# A nanobody interface with the CRISPR protein Cmr5

The target is Cmr5, a CRISPR type III-B/RAMP module-associated protein from a Candidatus Bathyarchaeota archaeon, or possibly one domain of it. The site spans helices and adjoining loops, where aromatic side chains lie among charged ones. All structures here, and every gain, loss or lack of change, are estimated by computation rather than measured.

Target sequence: MEALNYPKILVEKFYRLAFNRNFAEAERLLGRIKNRLPKGDWGKGFLAALEGVLAACRTRDDKYVFVNKLPNDKKQLLKAAKDFRLRKESQVSSDFDKGFFTAWEYLAKIMAEGKVKRPS

Starting nanobody (VHH): QVQLVESGGGLVQAGGSLRLSCAASGRTFSIFAMGWFRQAPGKEREFVAAIEWLGGSTYYADSVKGRFTISRDNAKNTVYLQMNSLKPEDTAVYYCAAQKYPWSYSPESKYDYWGQGTQVTVSS

This is the structural model for those sequences.
Amino acid sequence: MEALNYPKILVEKFYRLAFNRNFAEAERLLGRIKNRLPKGDWGKGFLAALEGVLAACRTRDDKYVFVNKLPNDKKQLLKAAKDFRLRKESQVSSDFDKGFFTAWEYLAKIMAEGKVKRPS
Amino acid sequence: QVQLVESGGGLVQAGGSLRLSCAASGRTFSIFAMGWFRQAPGKEREFVAAIEWLGGSTYYADSVKGRFTISRDNAKNTVYLQMNSLKPEDTAVYYCAAQKYPWSYSPESKYDYWGQGTQVTVSS
């Protein structure tokens, strides 16, 4: 049984749209991603993380938003991905937390691979 | 669940210093960031400072930048707010708060756990 699947290609595109300020298209794609997520708390956590990133990309107050402080260099992004992985793999993390930090771990990894760039 | 307890408040003359502490207990592994807020009489509660739990990045409101320093001691699950060059307008109840997820650090609505507050009074 393949557990905790999510549509990686759609999620990568979602992050790219959000970071490029294509908010209407990102929001529409988010609806399609929602339909492909597991229905339990893991999926709810994953979705909450994506919604949070989209909301953060819309804000004008950059200096207090975590997503705008993500590092640009590969080494620091891989370190961030490892930190998110530790949070999702904790024995005491809820399914919501596991889904939430899976979405963040994936973002850090695809940024480190150069597939998504933090907005300038 | 996480419990937060502030300490270190009190009365101080303008130009003086105070150090606030916030001890966290319970499921502290779940904390992503901690912050300080303050509320003066008749005013809305406002953001003061925040620190990320693992990365250690710090954030400050413009009104306190250069005078206040947020820091942490992970071994003690404690966050500190060093307040220097205090002014009468810094008089407020100071609240410690903790955030589970990497949202924005300035809106109080994004914080999941709150302390009871500690009074800081700066006399002229």

Residues are numbered sequentially along each chain, without an antibody numbering scheme. Substitutions are always in the binder. Each mutant is made from and compared with the running best, initially the starting nanobody.

## CDR1 and the surface around target F66

The first mutant, F29->L with F32->E, ranks far lower and has no reliable docked structure. In the starting CDR1, F29 rests on target S90, and F32 lies against target F66, F84 and R87. A carboxylate beside those target rings is plausibly costly, even with an arginine nearby, but the two substitutions cannot be separated.

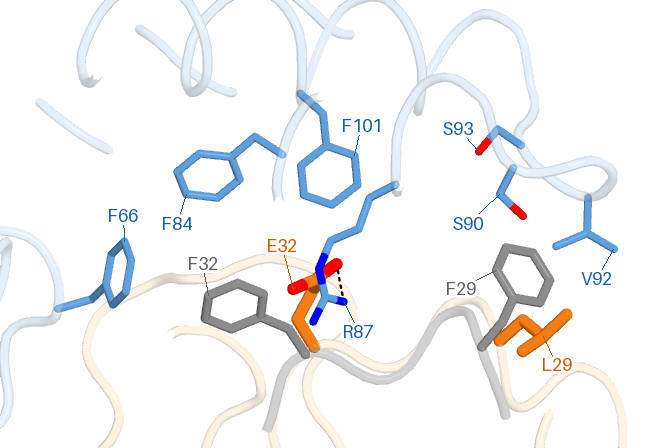
F32->E and F29->L near target F66, F84, R87 and S90, with old side chains gray, new ones orange and target residues blue. Throughout, dashed lines are the polar contacts of just the one model drawn; a bond that most other predictions lack is treated as absent in the text.

Y105->L, in CDR3, is predicted to destabilize the complex. The leucine keeps the backbone hydrogen bond with target Y64 but loses the tyrosine's packing against target Y64 and F66. Binder F32 also leaves target F66 and F84, and new contacts from binder I31 and W53 to target R87 apparently do not compensate.

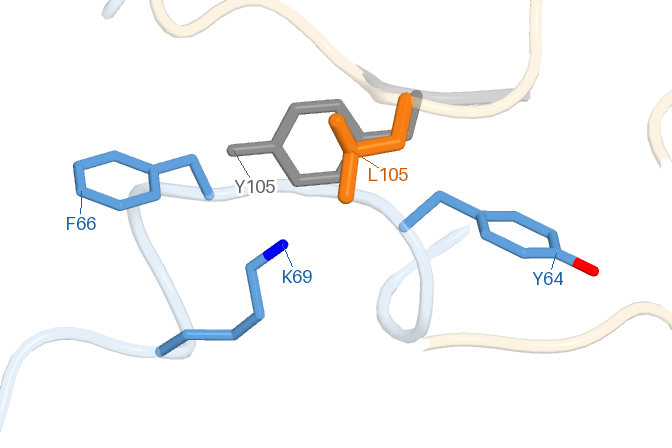
Y105->L beside target Y64, F66 and K69.

The CDR2 pair L54->I and Y59->V ranks higher and becomes the running best. L54 lies against target D83, whereas I54 only grazes target D83 and R87. V59 retains target Y64 but not K69. Binder F32 loses target F84, and binder Y60 its backbone hydrogen bond to target Y64. These losses do not explain the gain.

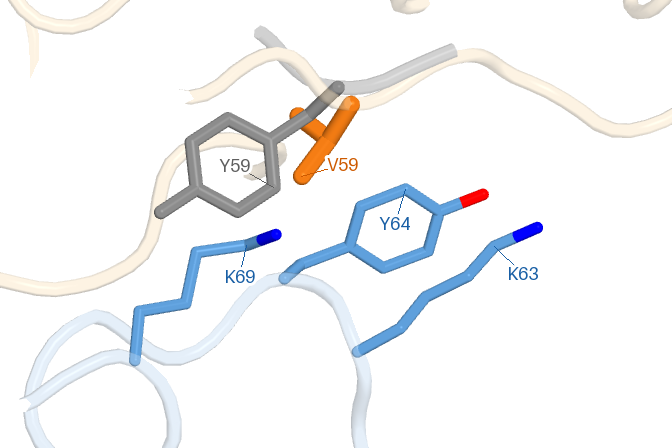
Y59->V beside target K63, Y64 and K69.

## CDR3 and the target loop around Y64

Combining F29->M, K100->P, W103->V and S104->Q gives a far lower rank, with no dependable binding mode. Binder F29 had covered target R87 and S90, while binder K100 made little contact. W103 had packed against target G52 and F100 and shared a backbone hydrogen bond with target F66, and S104 had bonded to the backbone of target Y64. Valine may underfill the space over the glycine, and proline may distort CDR3, though neither is tested alone.

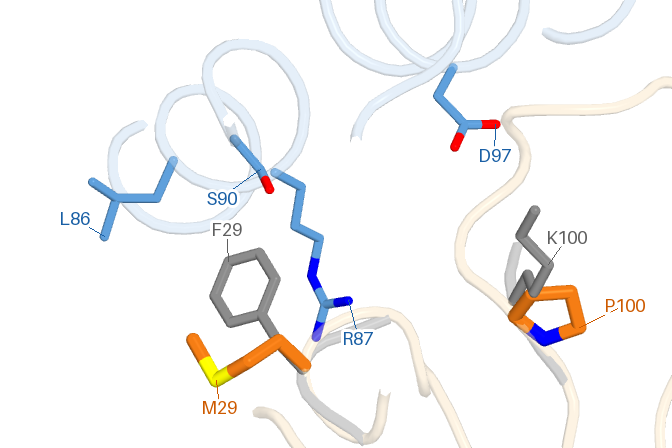
F29->M and K100->P laid onto the earlier design's pose, near target R87, S90 and D97.

A mutant carrying F29->S, V59->Y, K100->R and S104->T ranks lower. Several changes look favorable: binder R100 forms a salt bridge with target D97, Y59 regains target K69, and binder F32 and Y60 recover their lost contacts. T104 keeps the serine's hydrogen bond. However, S29 only brushes the surface that phenylalanine covered, which may contribute to the decline.

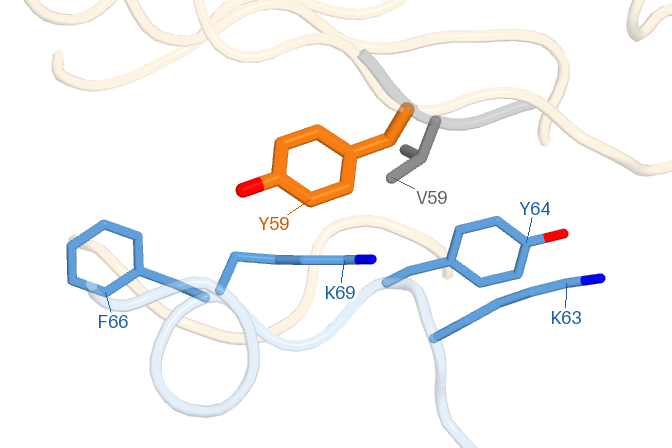
V59->Y beside target Y64, F66 and K69.

R27->K, V59->T, Y101->F and P102->R together are predicted to destabilize the complex greatly, leaving its geometry uncertain. In the running best, binder R27 bonds to the backbone of target V92, and V59 touches target Y64. Binder Y101 lies against target F96, D97, F100 and F101, with a hydrogen bond to D97, while P102 nestles among target F66, F100, F101 and W104. Removing the tyrosine hydroxyl and placing a long cation in this aromatic pocket are both plausible liabilities.

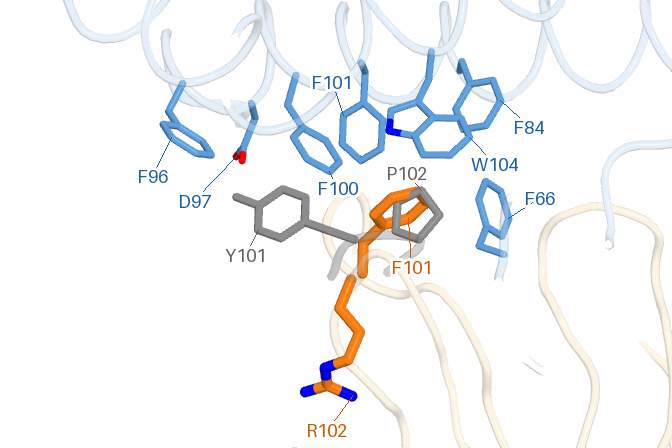
Y101->F and P102->R among target F66, D97, F100, F101 and W104.

On its own, S104->T ranks lower. Threonine packs against target Y64 and V65 but lacks the serine's hydrogen bond to the Y64 backbone. The added methyl may make that bond harder to form, although it survives in the earlier mutant containing T104.

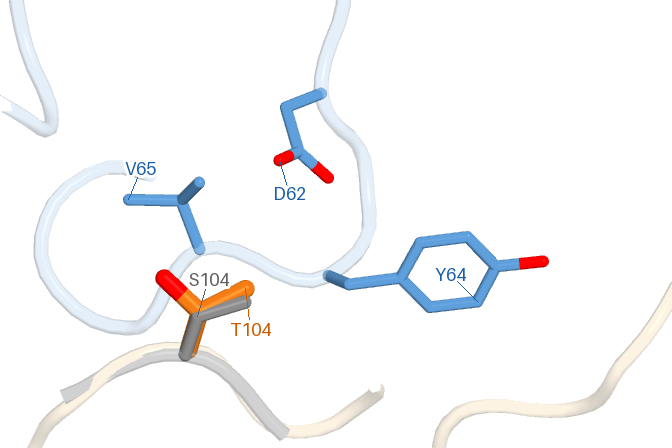
S104->T beside target D62, Y64 and V65.

The rank falls sharply with F29->L, E52->A, V59->H and Y105->H, and the nanobody cannot be placed with confidence. Besides altering CDR1, this set replaces binder side chains that contact target F66 (E52), Y64 (V59) or both (Y105). Alanine and the more polar histidines probably cover those rings less well, but individual effects are unresolved.

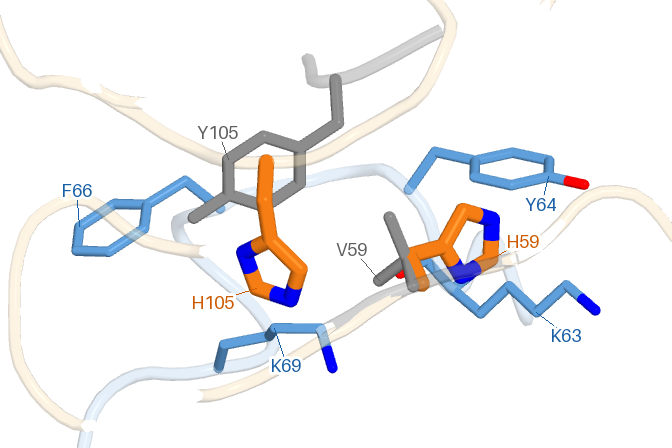
Y105->H and V59->H laid onto the earlier design's pose, near target Y64, F66 and K69.

F29->L, S30->D, V59->Y and S106->N also rank far lower as a group, again without a trustworthy structure. Binder S30 had only skimmed target R87, and S106 had rested on target Y64. Aspartate might be expected to suit the arginine, yet no net benefit appears. Every mutant with L29 fares this badly, but each has other substitutions too.

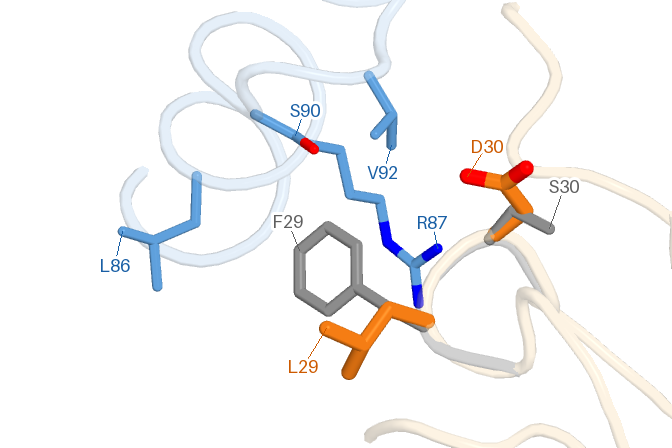
F29->L and S30->D laid onto the earlier design's pose, near target L86, R87, S90 and V92.

Y105->D is predicted to destabilize the complex severely, and no convincing docking remains. The tyrosine it replaces lies against target Y64 and F66. A short, charged side chain offers little nonpolar surface and is costly to shield from water, which likely makes it a poor partner for these rings.

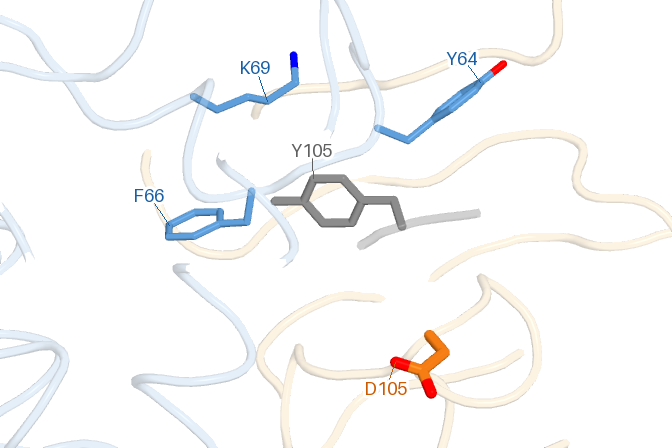
Y105->D laid onto the earlier design's pose, near target Y64, F66 and K69.

The combination of G55->S, V59->Y, K100->R and Y105->L is predicted to stabilize the complex and becomes the running best. S55 has no persistent target contact, and binder R100, like the lysine, only skims target D97 and F101. Y59 again reaches target K69. L105 keeps its backbone bond with target Y64 and, unlike in the earlier single mutant, packs against target F66.

Binder I54 now settles against target F66, A80 and F84. This may outweigh the loss of hydrogen bonds from binder R27 and W103, and of binder S104's contact with target V65. No one substitution can be credited, and the value of L105 seems to depend on its surroundings.

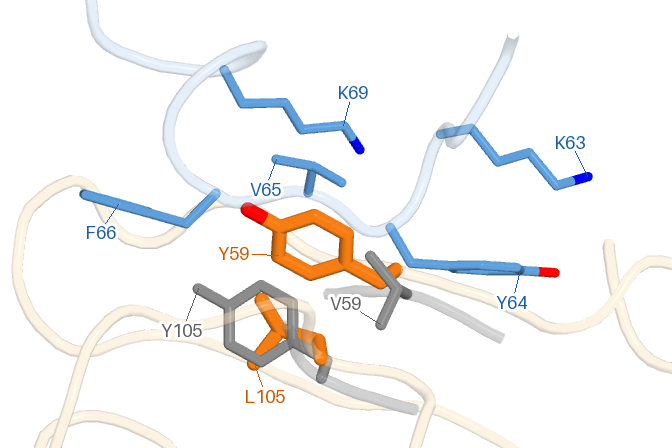
V59->Y and Y105->L beside target Y64, F66 and K69.

## CDR1 and CDR2 along the target helices

F29->Y ranks far lower despite adding only a hydroxyl. The phenylalanine lies against target L86, R87 and S90, whereas the tyrosine contacts target V92 instead, as binder R27 now does too. The hydroxyl may fit poorly in the original position and displace the ring.

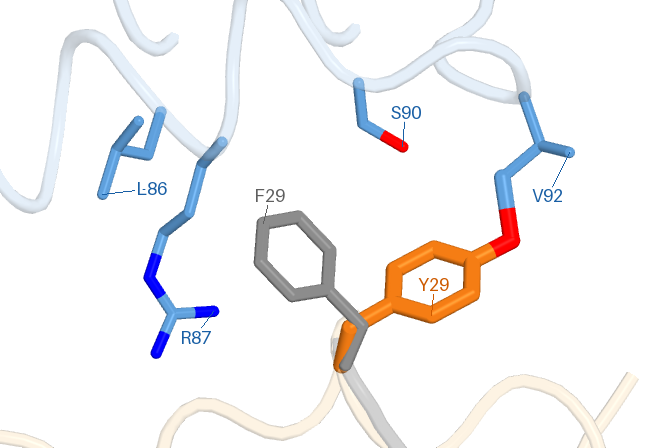
F29->Y near target L86, R87, S90 and V92.

With W53->D, I54->L, W103->F and S104->L, the predicted complex is much less stable. In place of the tryptophan's glancing contacts, D53 forms a salt bridge with target R87 but also approaches the negative charge of target D83. L54 loses target F84, and L104 cannot make the serine's hydrogen bond. F103 retains target G52 and F100 and adds target W104. Charge repulsion and the missing bond are both possible causes.

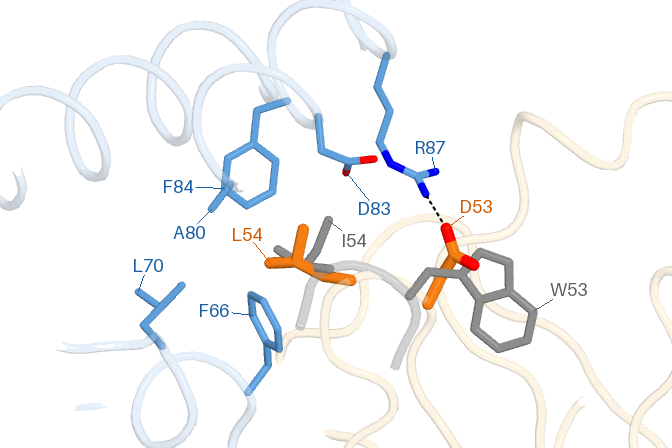
I54->L and W53->D near target F66, A80, D83, F84 and R87.

P102->V yields a much lower rank. Proline packs against target F66, F100 and W104, but valine keeps only F66. Binder F29 gains a backbone hydrogen bond to target R87, evidently too little to offset the change. The proline ring probably both fills the pocket and holds CDR3 in shape.

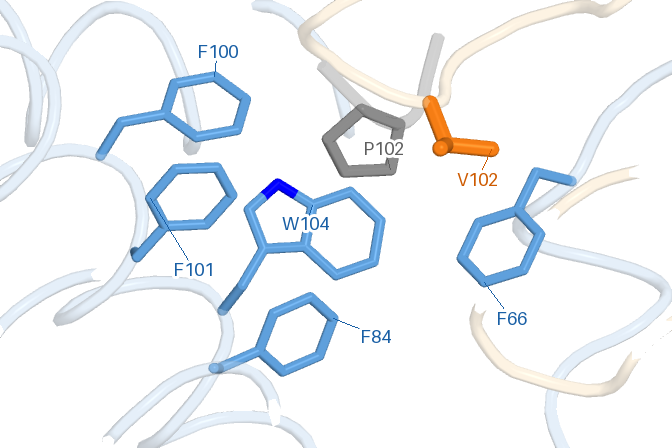
P102->V among target F66, F100, F101 and W104.

The pair I54->L and Y101->R is predicted to be strongly destabilizing. L54 contacts the same target residues as isoleucine. R101 forms a salt bridge with target D97 and keeps target F96 and F100, but loses target F101. Binder S104 also loses its hydrogen bond. This suggests that charge pairing cannot replace the tyrosine ring, although an effect of L54 is not excluded.

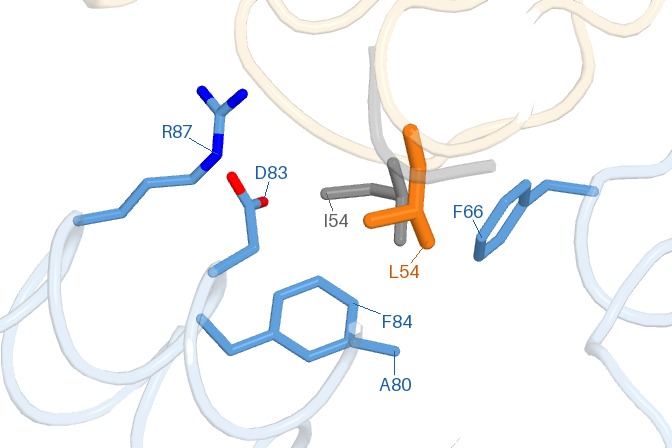
I54->L beside target F66, A80, D83, F84 and R87.

S55->I ranks higher and becomes the running best. Serine has no lasting contact, whereas isoleucine packs against target F66 and P71. Binder R27 also recovers its hydrogen bond to the backbone of target V92. The gain plausibly comes from covering a nonpolar patch that glycine and serine leave unused.

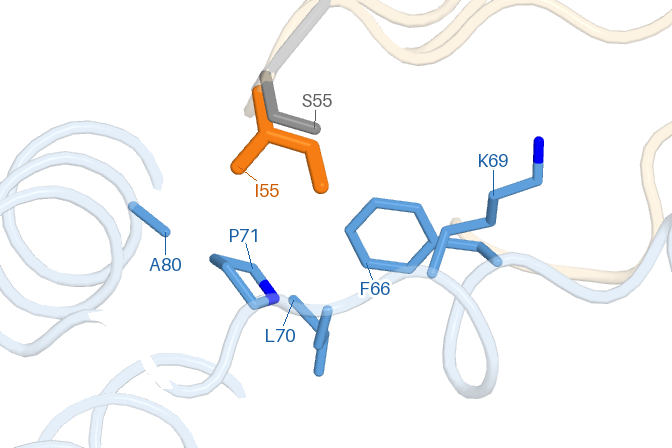
S55->I near target F66, K69, P71 and A80.

## The resulting interface

This last mutant is the best overall, ranking far above the start with a confidently predicted interface. It carries L54->I, G55->I, K100->R and Y105->L, with position 59 back at tyrosine. In its model, binder R100 forms a salt bridge with target D97.

Final nanobody: QVQLVESGGGLVQAGGSLRLSCAASGRTFSIFAMGWFRQAPGKEREFVAAIEWIIGSTYYADSVKGRFTISRDNAKNTVYLQMNSLKPEDTAVYYCAAQRYPWSLSPESKYDYWGQGTQVTVSS

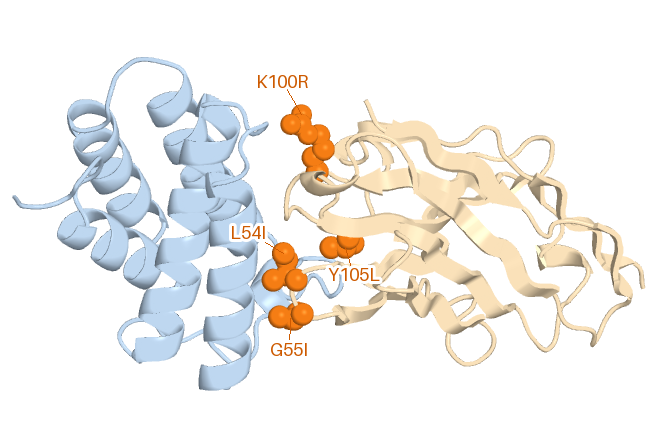
The whole final complex, with the target pale blue, the binder pale orange and side chains that differ from the start as orange spheres.

The predictions favor nonpolar coverage of target F66 and its neighbors, using binder F32, I54, I55 and a hydrophobic residue at 105, either leucine or tyrosine depending on context. In CDR3, they favor a compact proline at 102 in the aromatic pocket and a small serine at 104 to bond with the target Y64 backbone. Binder Y101 and W103 supply large rings against target F100, though their importance is inferred from combined substitutions. Phenylalanine is preferred at binder 29, near target S90, and tyrosine at 59 spans target Y64 and K69.

The predictions most directly disfavor aspartate at 105, valine at 102, tyrosine at 29 and threonine at 104. More tentatively, they argue against putting charge into the aromatic patches or giving up ring packing for a salt bridge.